# Reading mutations in a minibinder for a MerR family regulator

The target is a MerR family transcriptional regulator, or possibly one domain of it: MQIGELSRACGLSCEALRFYERKGLIQARRGENGYRHYAPGTEQLVRYIRAAQQLGFTLAEIGHELPLLWQAPDASQAVRQVLARKLQDLDARIQAMKALREELSRQLGLACPLGSMY

The starting binder has 94 residues: NHKEEFIKMLMAELALFAIFGIIMIAAARAELGPGSEAGEEAAEELMEQTIKDMRSYMENMLKWNREENGEEDDEELEEEAEEALEDFEAFMRQ

Predicted starting complex, target first:
Amino acid sequence: MQIGELSRACGLSCEALRFYERKGLIQARRGENGYRHYAPGTEQLVRYIRAAQQLGFTLAEIGHELPLLWQAPDASQAVRQVLARKLQDLDARIQAMKALREELSRQLGLACPLGSMY
Amino acid sequence: NHKEEFIKMLMAELALFAIFGIIMIAAARAELGPGSEAGEEAAEELMEQTIKDMRSYMENMLKWNREENGEEDDEELEEEAEEALEDFEAFMRQ
Repeated sequence: MQIGELSRACGLSCEALRFYERKGLIQARRGENGYRHYAPGTEQLVRYIRAAQQLGFTLAEIGHELPLLWQAPDASQAVRQVLARKLQDLDARIQAMKALREELSRQLGLACPLGSMY
Repeated sequence: NHKEEFIKMLMAELALFAIFGIIMIAAARAELGPGSEAGEEAAEELMEQTIKDMRSYMENMLKWNREENGEEDDEELEEEAEEALEDFEAFMRQ
């Protein structure tokens, strides 16, 4: 699969895919025509990387810290602890967004749905 | 060297498959009802699919590695990869 095909399949720019390659998250090789080619299944791996980023994992965590979890004496517990920490981070972000929404609603006069909207 | 970097990359990808698989399994159970037969069946299917996806990807990367770097130490690398995949499968099935 050439980089252009992978870009369209994943919804990522070619620049983003090259960045993933530079971070060692995906592997490419040059074909005889000089274009980058990716192994079959790289599309699925990119989807997993994007899902992890949506949960708040950084590319540094994905490329450096996550490999170490699998080598821990109790990998299952190590993975669970990382997920628990990310859950706490998500909960904090949700609460911050709720507070922001409430403050904006108050400033715009939208706090009461029955009489003060508009 | 590139062999050590290849193994590190595989370990990162194993971790990603495990984390994403757990999230999908948990979501399926929650959506279909915790403890329900439908939820447990969906969880089993997602677990098996995650294992299959990782095995397929690892086999493709091993084939690619042989084509690019020759077959030097290929047997040792394949043994390390299979051992890691077996650990991953055991993790996903618990």

The site is mostly helical. Binder helix 1 lies along target residues including Leu45, Tyr48, Phe57 and Leu66. Helix 2 reaches from the target's Tyr48 to Pro40 and Arg29, and helix 3 meets its Trp70, Ser76 and Val79.

All structures and outcomes here are computed predictions, not measurements. Each candidate is built on the current lead, initially the starting binder, and compared with it.

## Candidate 1

Binder Met11, in helix 1, rests against target Trp70. What would you expect with lysine in place of Met11?

Prediction: Expect stronger binding, probably, and this becomes the current lead. Lys11 has no steady target contact, so direct contacts do not explain the gain. A charged side chain may simply suit a position open to water.

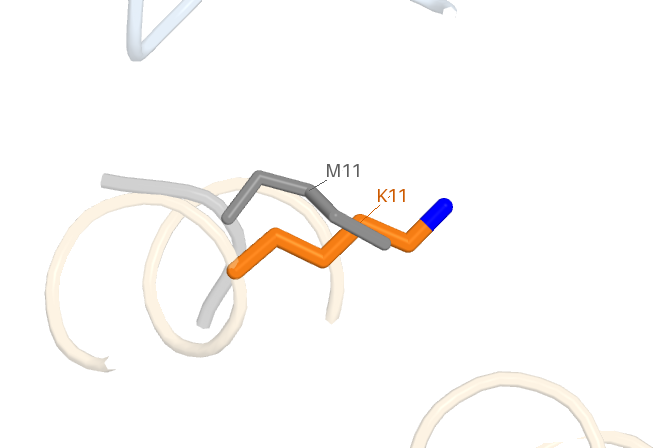
Lysine (orange) in place of Met11 (gray), with the old binder laid onto the new pose; target residues, blue in close-ups, are too distant to appear. Only one of the repeated predictions is pictured each time, with dashes for its possible hydrogen bonds; the description keeps to bonds found in a majority of the models.

## Candidate 2

Binder Glu13 only grazes target Gln27 and Leu45. With isoleucine in place of Glu13, would predicted binding be weaker or stronger?

Prediction: Probably neither, and the lead stays. Ile13 settles against target Leu45 and binder Lys8 reaches Trp70, but binder Leu16 and Phe91 lose target Leu25 and Leu83, respectively. The gains and losses may cancel.

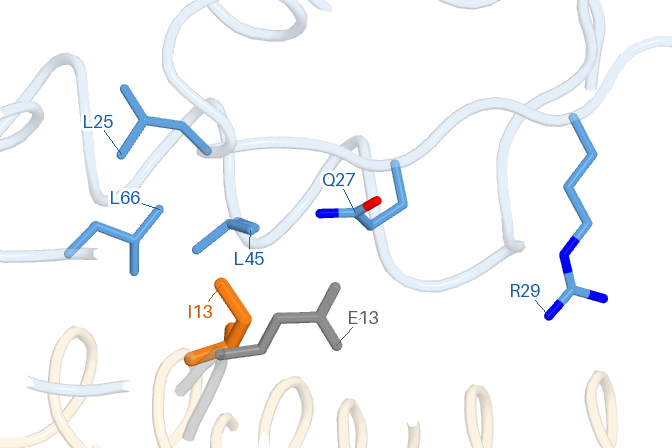
Isoleucine in place of Glu13, near target Leu25, Gln27 and Leu45.

## Candidate 3

Binder Phe20, in helix 1, nestles among target Tyr48, Ile49, Ala52, Phe57 and Ile62. True or false: glutamine in place of Phe20 weakens predicted binding.

Prediction: True, modelled binding becomes far weaker, and Phe20 stays. Gln20 retains only Tyr48, and binder Leu16 and Ala27 also lose contacts with target leucines. A smaller, polar amide probably cannot fill this hydrophobic pocket as the ring does, and it is costly to remove from water.

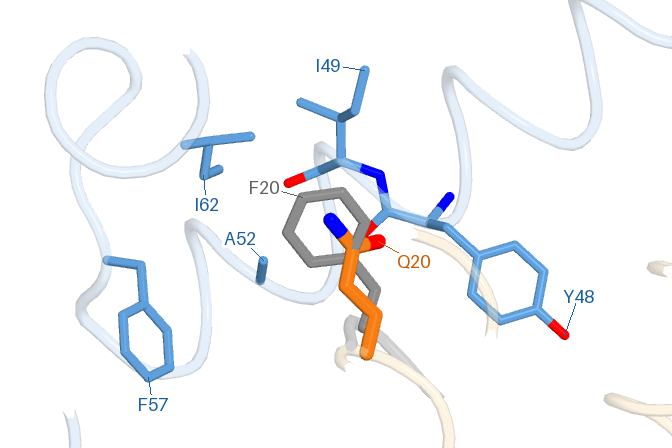
Glutamine in place of Phe20, with target Tyr48, Ile49, Ala52, Phe57 and Ile62.

## Candidate 4

Binder Tyr57, in helix 2, lies over target Gly41. Make a call on phenylalanine in place of Tyr57: keep, cut or indifferent?

Prediction: Indifferent; computed binding is flat, so Tyr57 remains. Phenylalanine covers Gly41 too, suggesting that the ring makes this contact and the hydroxyl adds little.

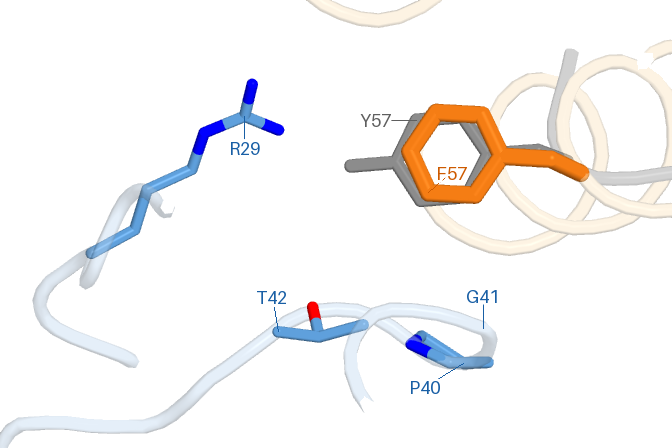
Phenylalanine in place of Tyr57, near target Pro40, Gly41 and Thr42.

## Candidate 5

Binder Ile19, in helix 1, touches target Leu69, Val79 and Val82. Does threonine in place of Ile19 strengthen predicted binding?

Prediction: No, modelled binding gets weaker, and Ile19 stays. Thr19 merely brushes target Leu66. The binder shifts, gaining contacts through helices 2 and 3 while its Ala12 and Ala15 lose target Leu69. Threonine branches like isoleucine but is shorter and polar, probably a poor match for this oily cluster.

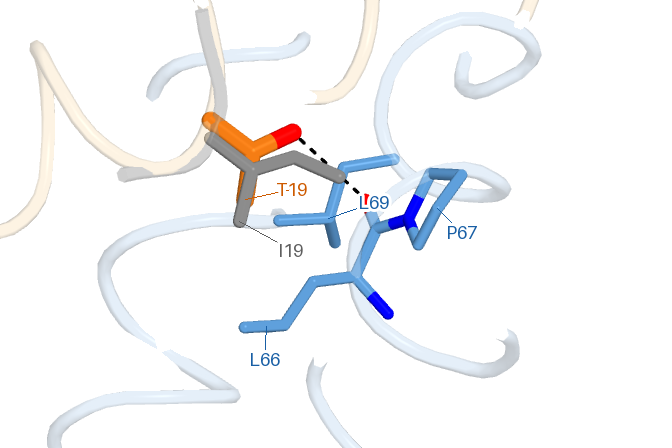
Threonine in place of Ile19, with the old binder laid onto the new pose, near target Leu66, Pro67 and Leu69.

## Candidate 6

Binder Glu68, in helix 2, has no steady target partner. You need predicted binding at least as good as the current lead's. Does aspartate in place of Glu68 clear that bar?

Prediction: Yes, it is expected to match the lead, though it is not carried forward. Asp68 forms a salt bridge with target Arg29. Water competes for exposed charges, which may explain why the pairing brings no clear gain.

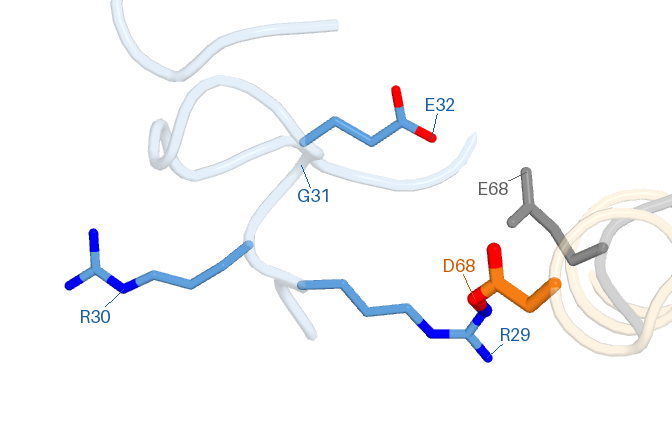
Aspartate in place of Glu68, near target Arg29, Arg30, Gly31 and Glu32.

## Candidate 7

Binder Asn60, in helix 2, leans on target Pro40. What would you expect with lysine in place of Asn60?

Prediction: Expect roughly unchanged binding, so the lead stands. Lys60 still meets Pro40, while binder Asp53 loses target Gln44. Proline's ring offers no charged partner, so lysine probably just supplies a similar surface.

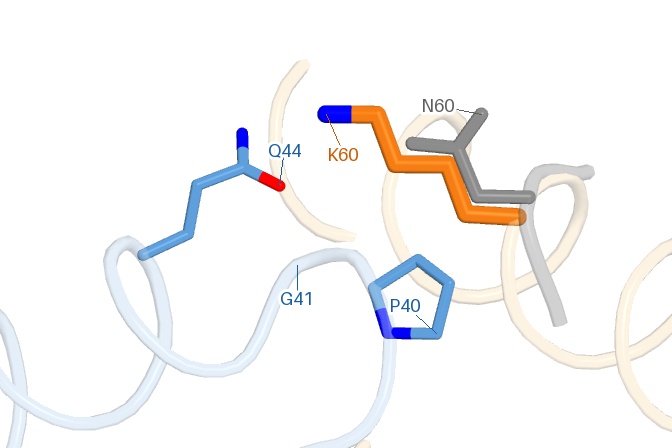
Lysine in place of Asn60, beside target Pro40, Gly41 and Gln44.

## Candidate 8

Binder Ile23, in helix 1, contacts target Phe57, while binder Ala84, in helix 3, has no steady target contact. With alanine in place of Ile23 and isoleucine in place of Ala84, would predicted binding be weaker or stronger?

Prediction: Stronger, most likely, and both mutations enter the current lead. Ala23 only skims target Leu55 and Phe57, and Ile84 finds no lasting partner on the target. Elsewhere, binder Ile19, Lys11 and Tyr57 gain target Phe57, Ala75 and Leu45, respectively. Less bulk at position 23 may let helix 1 settle, or Ile84 may brace the binder's fold. Neither is tried alone, so neither can take the credit.

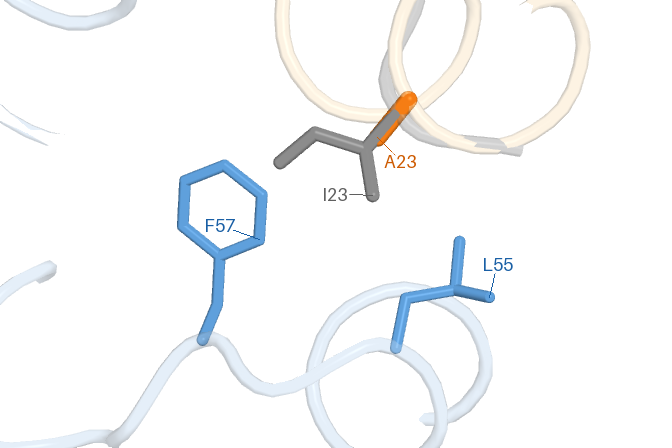
Alanine in place of Ile23, near target Leu55 and Phe57.

## Candidate 9

In the current lead, binder Glu68 now forms a salt bridge with target Arg29. True or false: aspartate in place of Glu68 weakens predicted binding in this setting.

Prediction: False; computed binding barely shifts, and Glu68 stays. Asp68 preserves the bridge, and binder Gln94 gains a hydrogen bond to target Arg80. The flexible Arg29 can apparently reach an acid of either length.

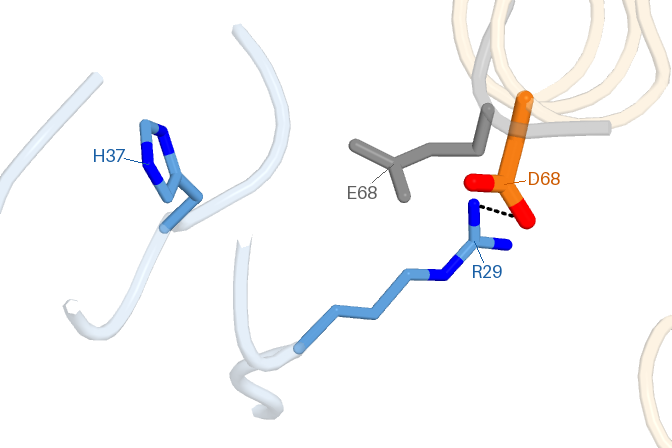
Aspartate in place of Glu68, with target Arg29 and His37.

## Candidate 10

Binder Met24, in helix 1, sits against target Tyr48 and Ala51. What is your call on lysine in place of Met24: keep, cut or indifferent?

Prediction: Cut; modelled binding worsens. Lys24 touches the same residues, but probably pays for bringing a charge to a largely nonpolar patch. Distant changes may contribute: binder Ile22 loses target Leu83, and binder Asp87, though gaining a hydrogen bond to target Ser76, approaches the like charge of target Asp74.

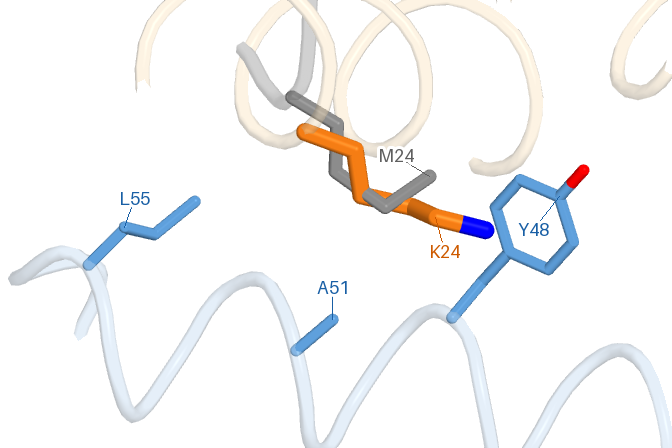
Lysine in place of Met24, beside target Tyr48, Ala51 and Leu55.

## Candidate 11

Binder Phe88, in helix 3, touches target Ala75. Does leucine in place of Phe88 strengthen predicted binding?

Prediction: Yes, computed binding strengthens, and Leu88 joins the current lead. It contacts both Ala75 and Ser76 of the target. Binder Lys11 and Asp87 gain hydrogen bonds to the target backbone at Trp70 and Ser76, respectively. The smaller side chain may allow a closer fit, outweighing any repulsion as Asp87 nears target Asp74.

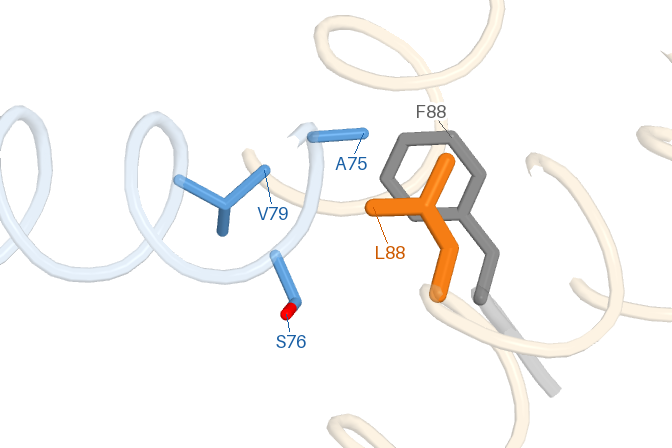
Leucine in place of Phe88, near target Ala75, Ser76 and Val79.

## Candidate 12

Binder Leu16, in helix 1, lies against target Leu66 and Leu69. You need at least the current lead's predicted binding. Does glutamate in place of Leu16 deliver it?

Prediction: No, it is expected to fall short, and Leu16 stays. Glu16 keeps Leu66 and trades Leu69 for target Leu25, while binder Lys11 loses its hydrogen bond to target Trp70. The likely cost is a negative charge among leucines that cannot compensate for it.

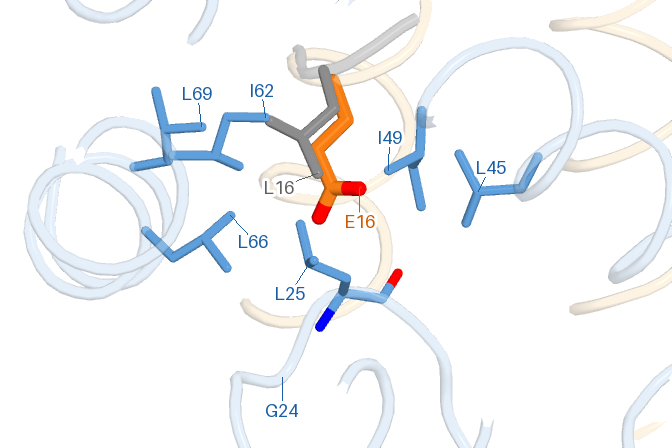
Glutamate in place of Leu16, among target residues including Leu25, Leu66 and Leu69.

## Candidate 13

Binder Met9, in helix 1, meets target Gln27, and binder Thr50, in helix 2, meets target Tyr48. What would you expect with glutamine in place of Met9 and tryptophan in place of Thr50?

Prediction: Expect weaker binding, likely, so neither is kept. Both new residues retain the old partners, and Gln9 adds target Trp70. However, binder Lys8 loses its contact with Trp70, and Lys11 its hydrogen bond there. Gln9 may disturb that arrangement, or bulky Trp50 may crowd Tyr48; this pair cannot separate the effects.

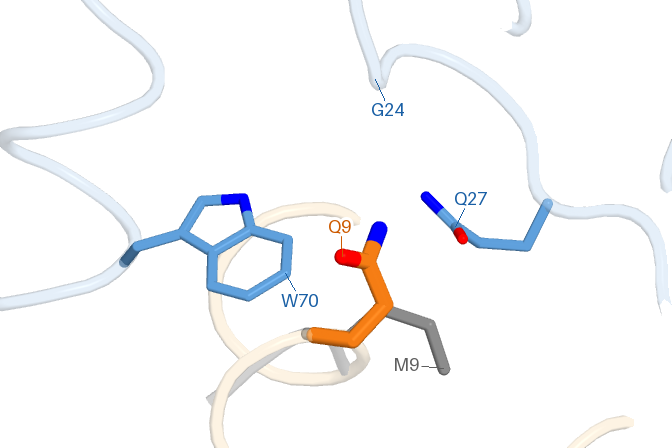
Glutamine in place of Met9, near target Gly24, Gln27 and Trp70.

## Candidate 14

Binder Lys8, in helix 1, rests on target Trp70. With arginine in place of Lys8, would predicted binding be weaker or stronger?

Prediction: Probably neither; the two are modelled as roughly equal, and Lys8 remains. Arg8 keeps the same contact. Both side chains are long and positive, and presumably suit the aromatic ring similarly.

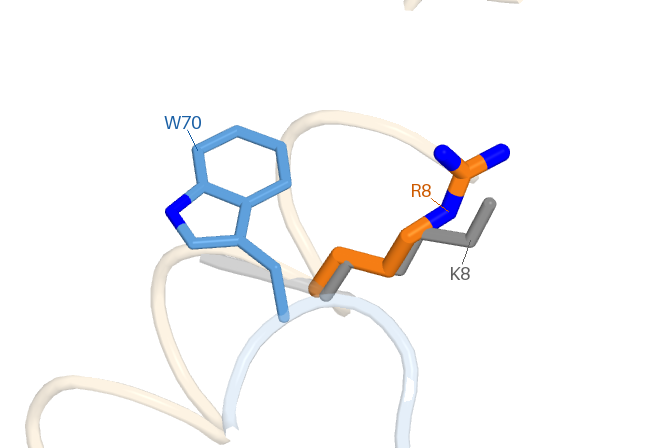
Arginine in place of Lys8, beside target Trp70.

## Candidate 15

Binder Glu13 now contacts target Leu45, and binder Ile19 touches target Phe57, Leu69, Val79 and Val82. True or false: serine in place of Glu13, together with valine in place of Ile19, weakens predicted binding.

Prediction: True, modelled binding becomes weaker, and the lead stands. Ser13 hardly reaches Leu45, Val19 loses Leu69, and the hydrogen bond from binder Lys11 to target Trp70 disappears. Shorter side chains probably loosen the fit. That agrees with the threonine result at position 19, but either mutation could be responsible here.

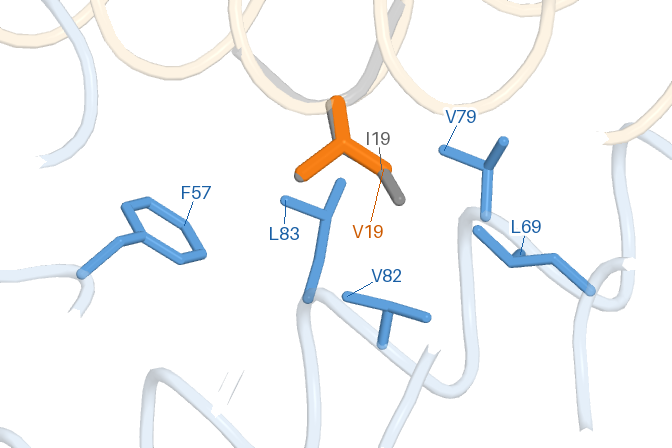
Valine in place of Ile19, with target Phe57, Leu69, Val79, Val82 and Leu83.

## Candidate 16

Binder Glu68 touches target Arg29, now without a steady salt bridge. Make a call on tyrosine in place of Glu68: keep, cut or indifferent?

Prediction: Indifferent; expected binding is flat, and Glu68 stays. Tyr68 also lies against Arg29, binder Asn65 gains a hydrogen bond to that arginine, and binder Trp64 reaches target Tyr38. Together with the aspartate results, this suggests that position 68 is tolerant and needs no negative charge.

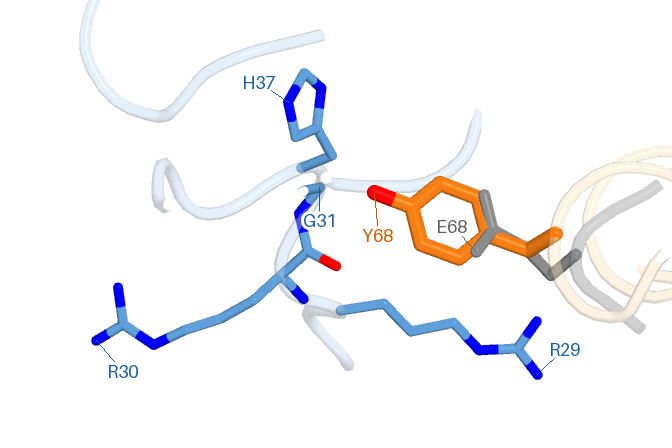
Tyrosine in place of Glu68, near target Arg29, Arg30, Gly31 and His37.

## Candidate 17

Binder Leu88 contacts target Ala75 and Ser76. Does isoleucine in place of Leu88 strengthen predicted binding?

Prediction: No, computed binding stays about the same, and Leu88 remains. Ile88 keeps Ala75 but loses Ser76. A medium-sized aliphatic side chain may matter more here than its exact branching.

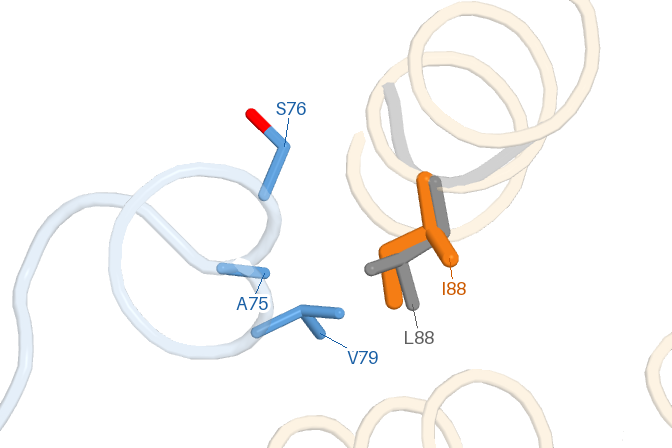
Isoleucine in place of Leu88, near target Ala75, Ser76 and Val79.

## The resulting design and what the target favors

The best design overall is candidate 11: NHKEEFIKMLKAELALFAIFGIAMIAAARAELGPGSEAGEEAAEELMEQTIKDMRSYMENMLKWNREENGEEDDEELEEEAEEILEDLEAFMRQ

It carries lysine in place of Met11, alanine in place of Ile23, isoleucine in place of Ala84 and leucine in place of Phe88. It is predicted to bind far better than the starting binder, and its interface is modelled with confidence.

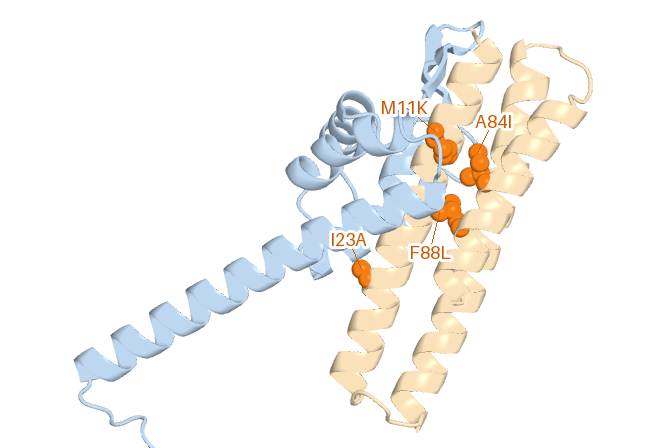
The whole final complex, with the target pale blue, the binder pale orange and side chains that differ from the start as orange spheres.

The predictions favor a hydrophobic face on binder helix 1. Aromatic Phe20 fills the pocket around target Tyr48, Ile49, Ala52 and Ile62. Binder Leu16 meets target Leu66 and Leu69, Ile19 spans target Phe57, Leu69, Val79 and Val82, and Met24 covers target Tyr48, Ala51 and Leu55. The polar or charged replacements tried at these positions all weaken predicted binding, most severely at Phe20.

Around that face, the models favor lysine at binder position 11, where it can reach the target backbone, and leucine or isoleucine at 88. They also favor Ala23 with Ile84, judged only as a pair. Binder positions 8, 57, 60 and 68 tolerate the alternatives tried, and an added salt bridge to target Arg29 brings no clear predicted benefit.

The predictions argue against pairing Ser13 with Val19 or Gln9 with Trp50 in the binder, and above all against polar or charged side chains at positions 16, 19, 20 and 24.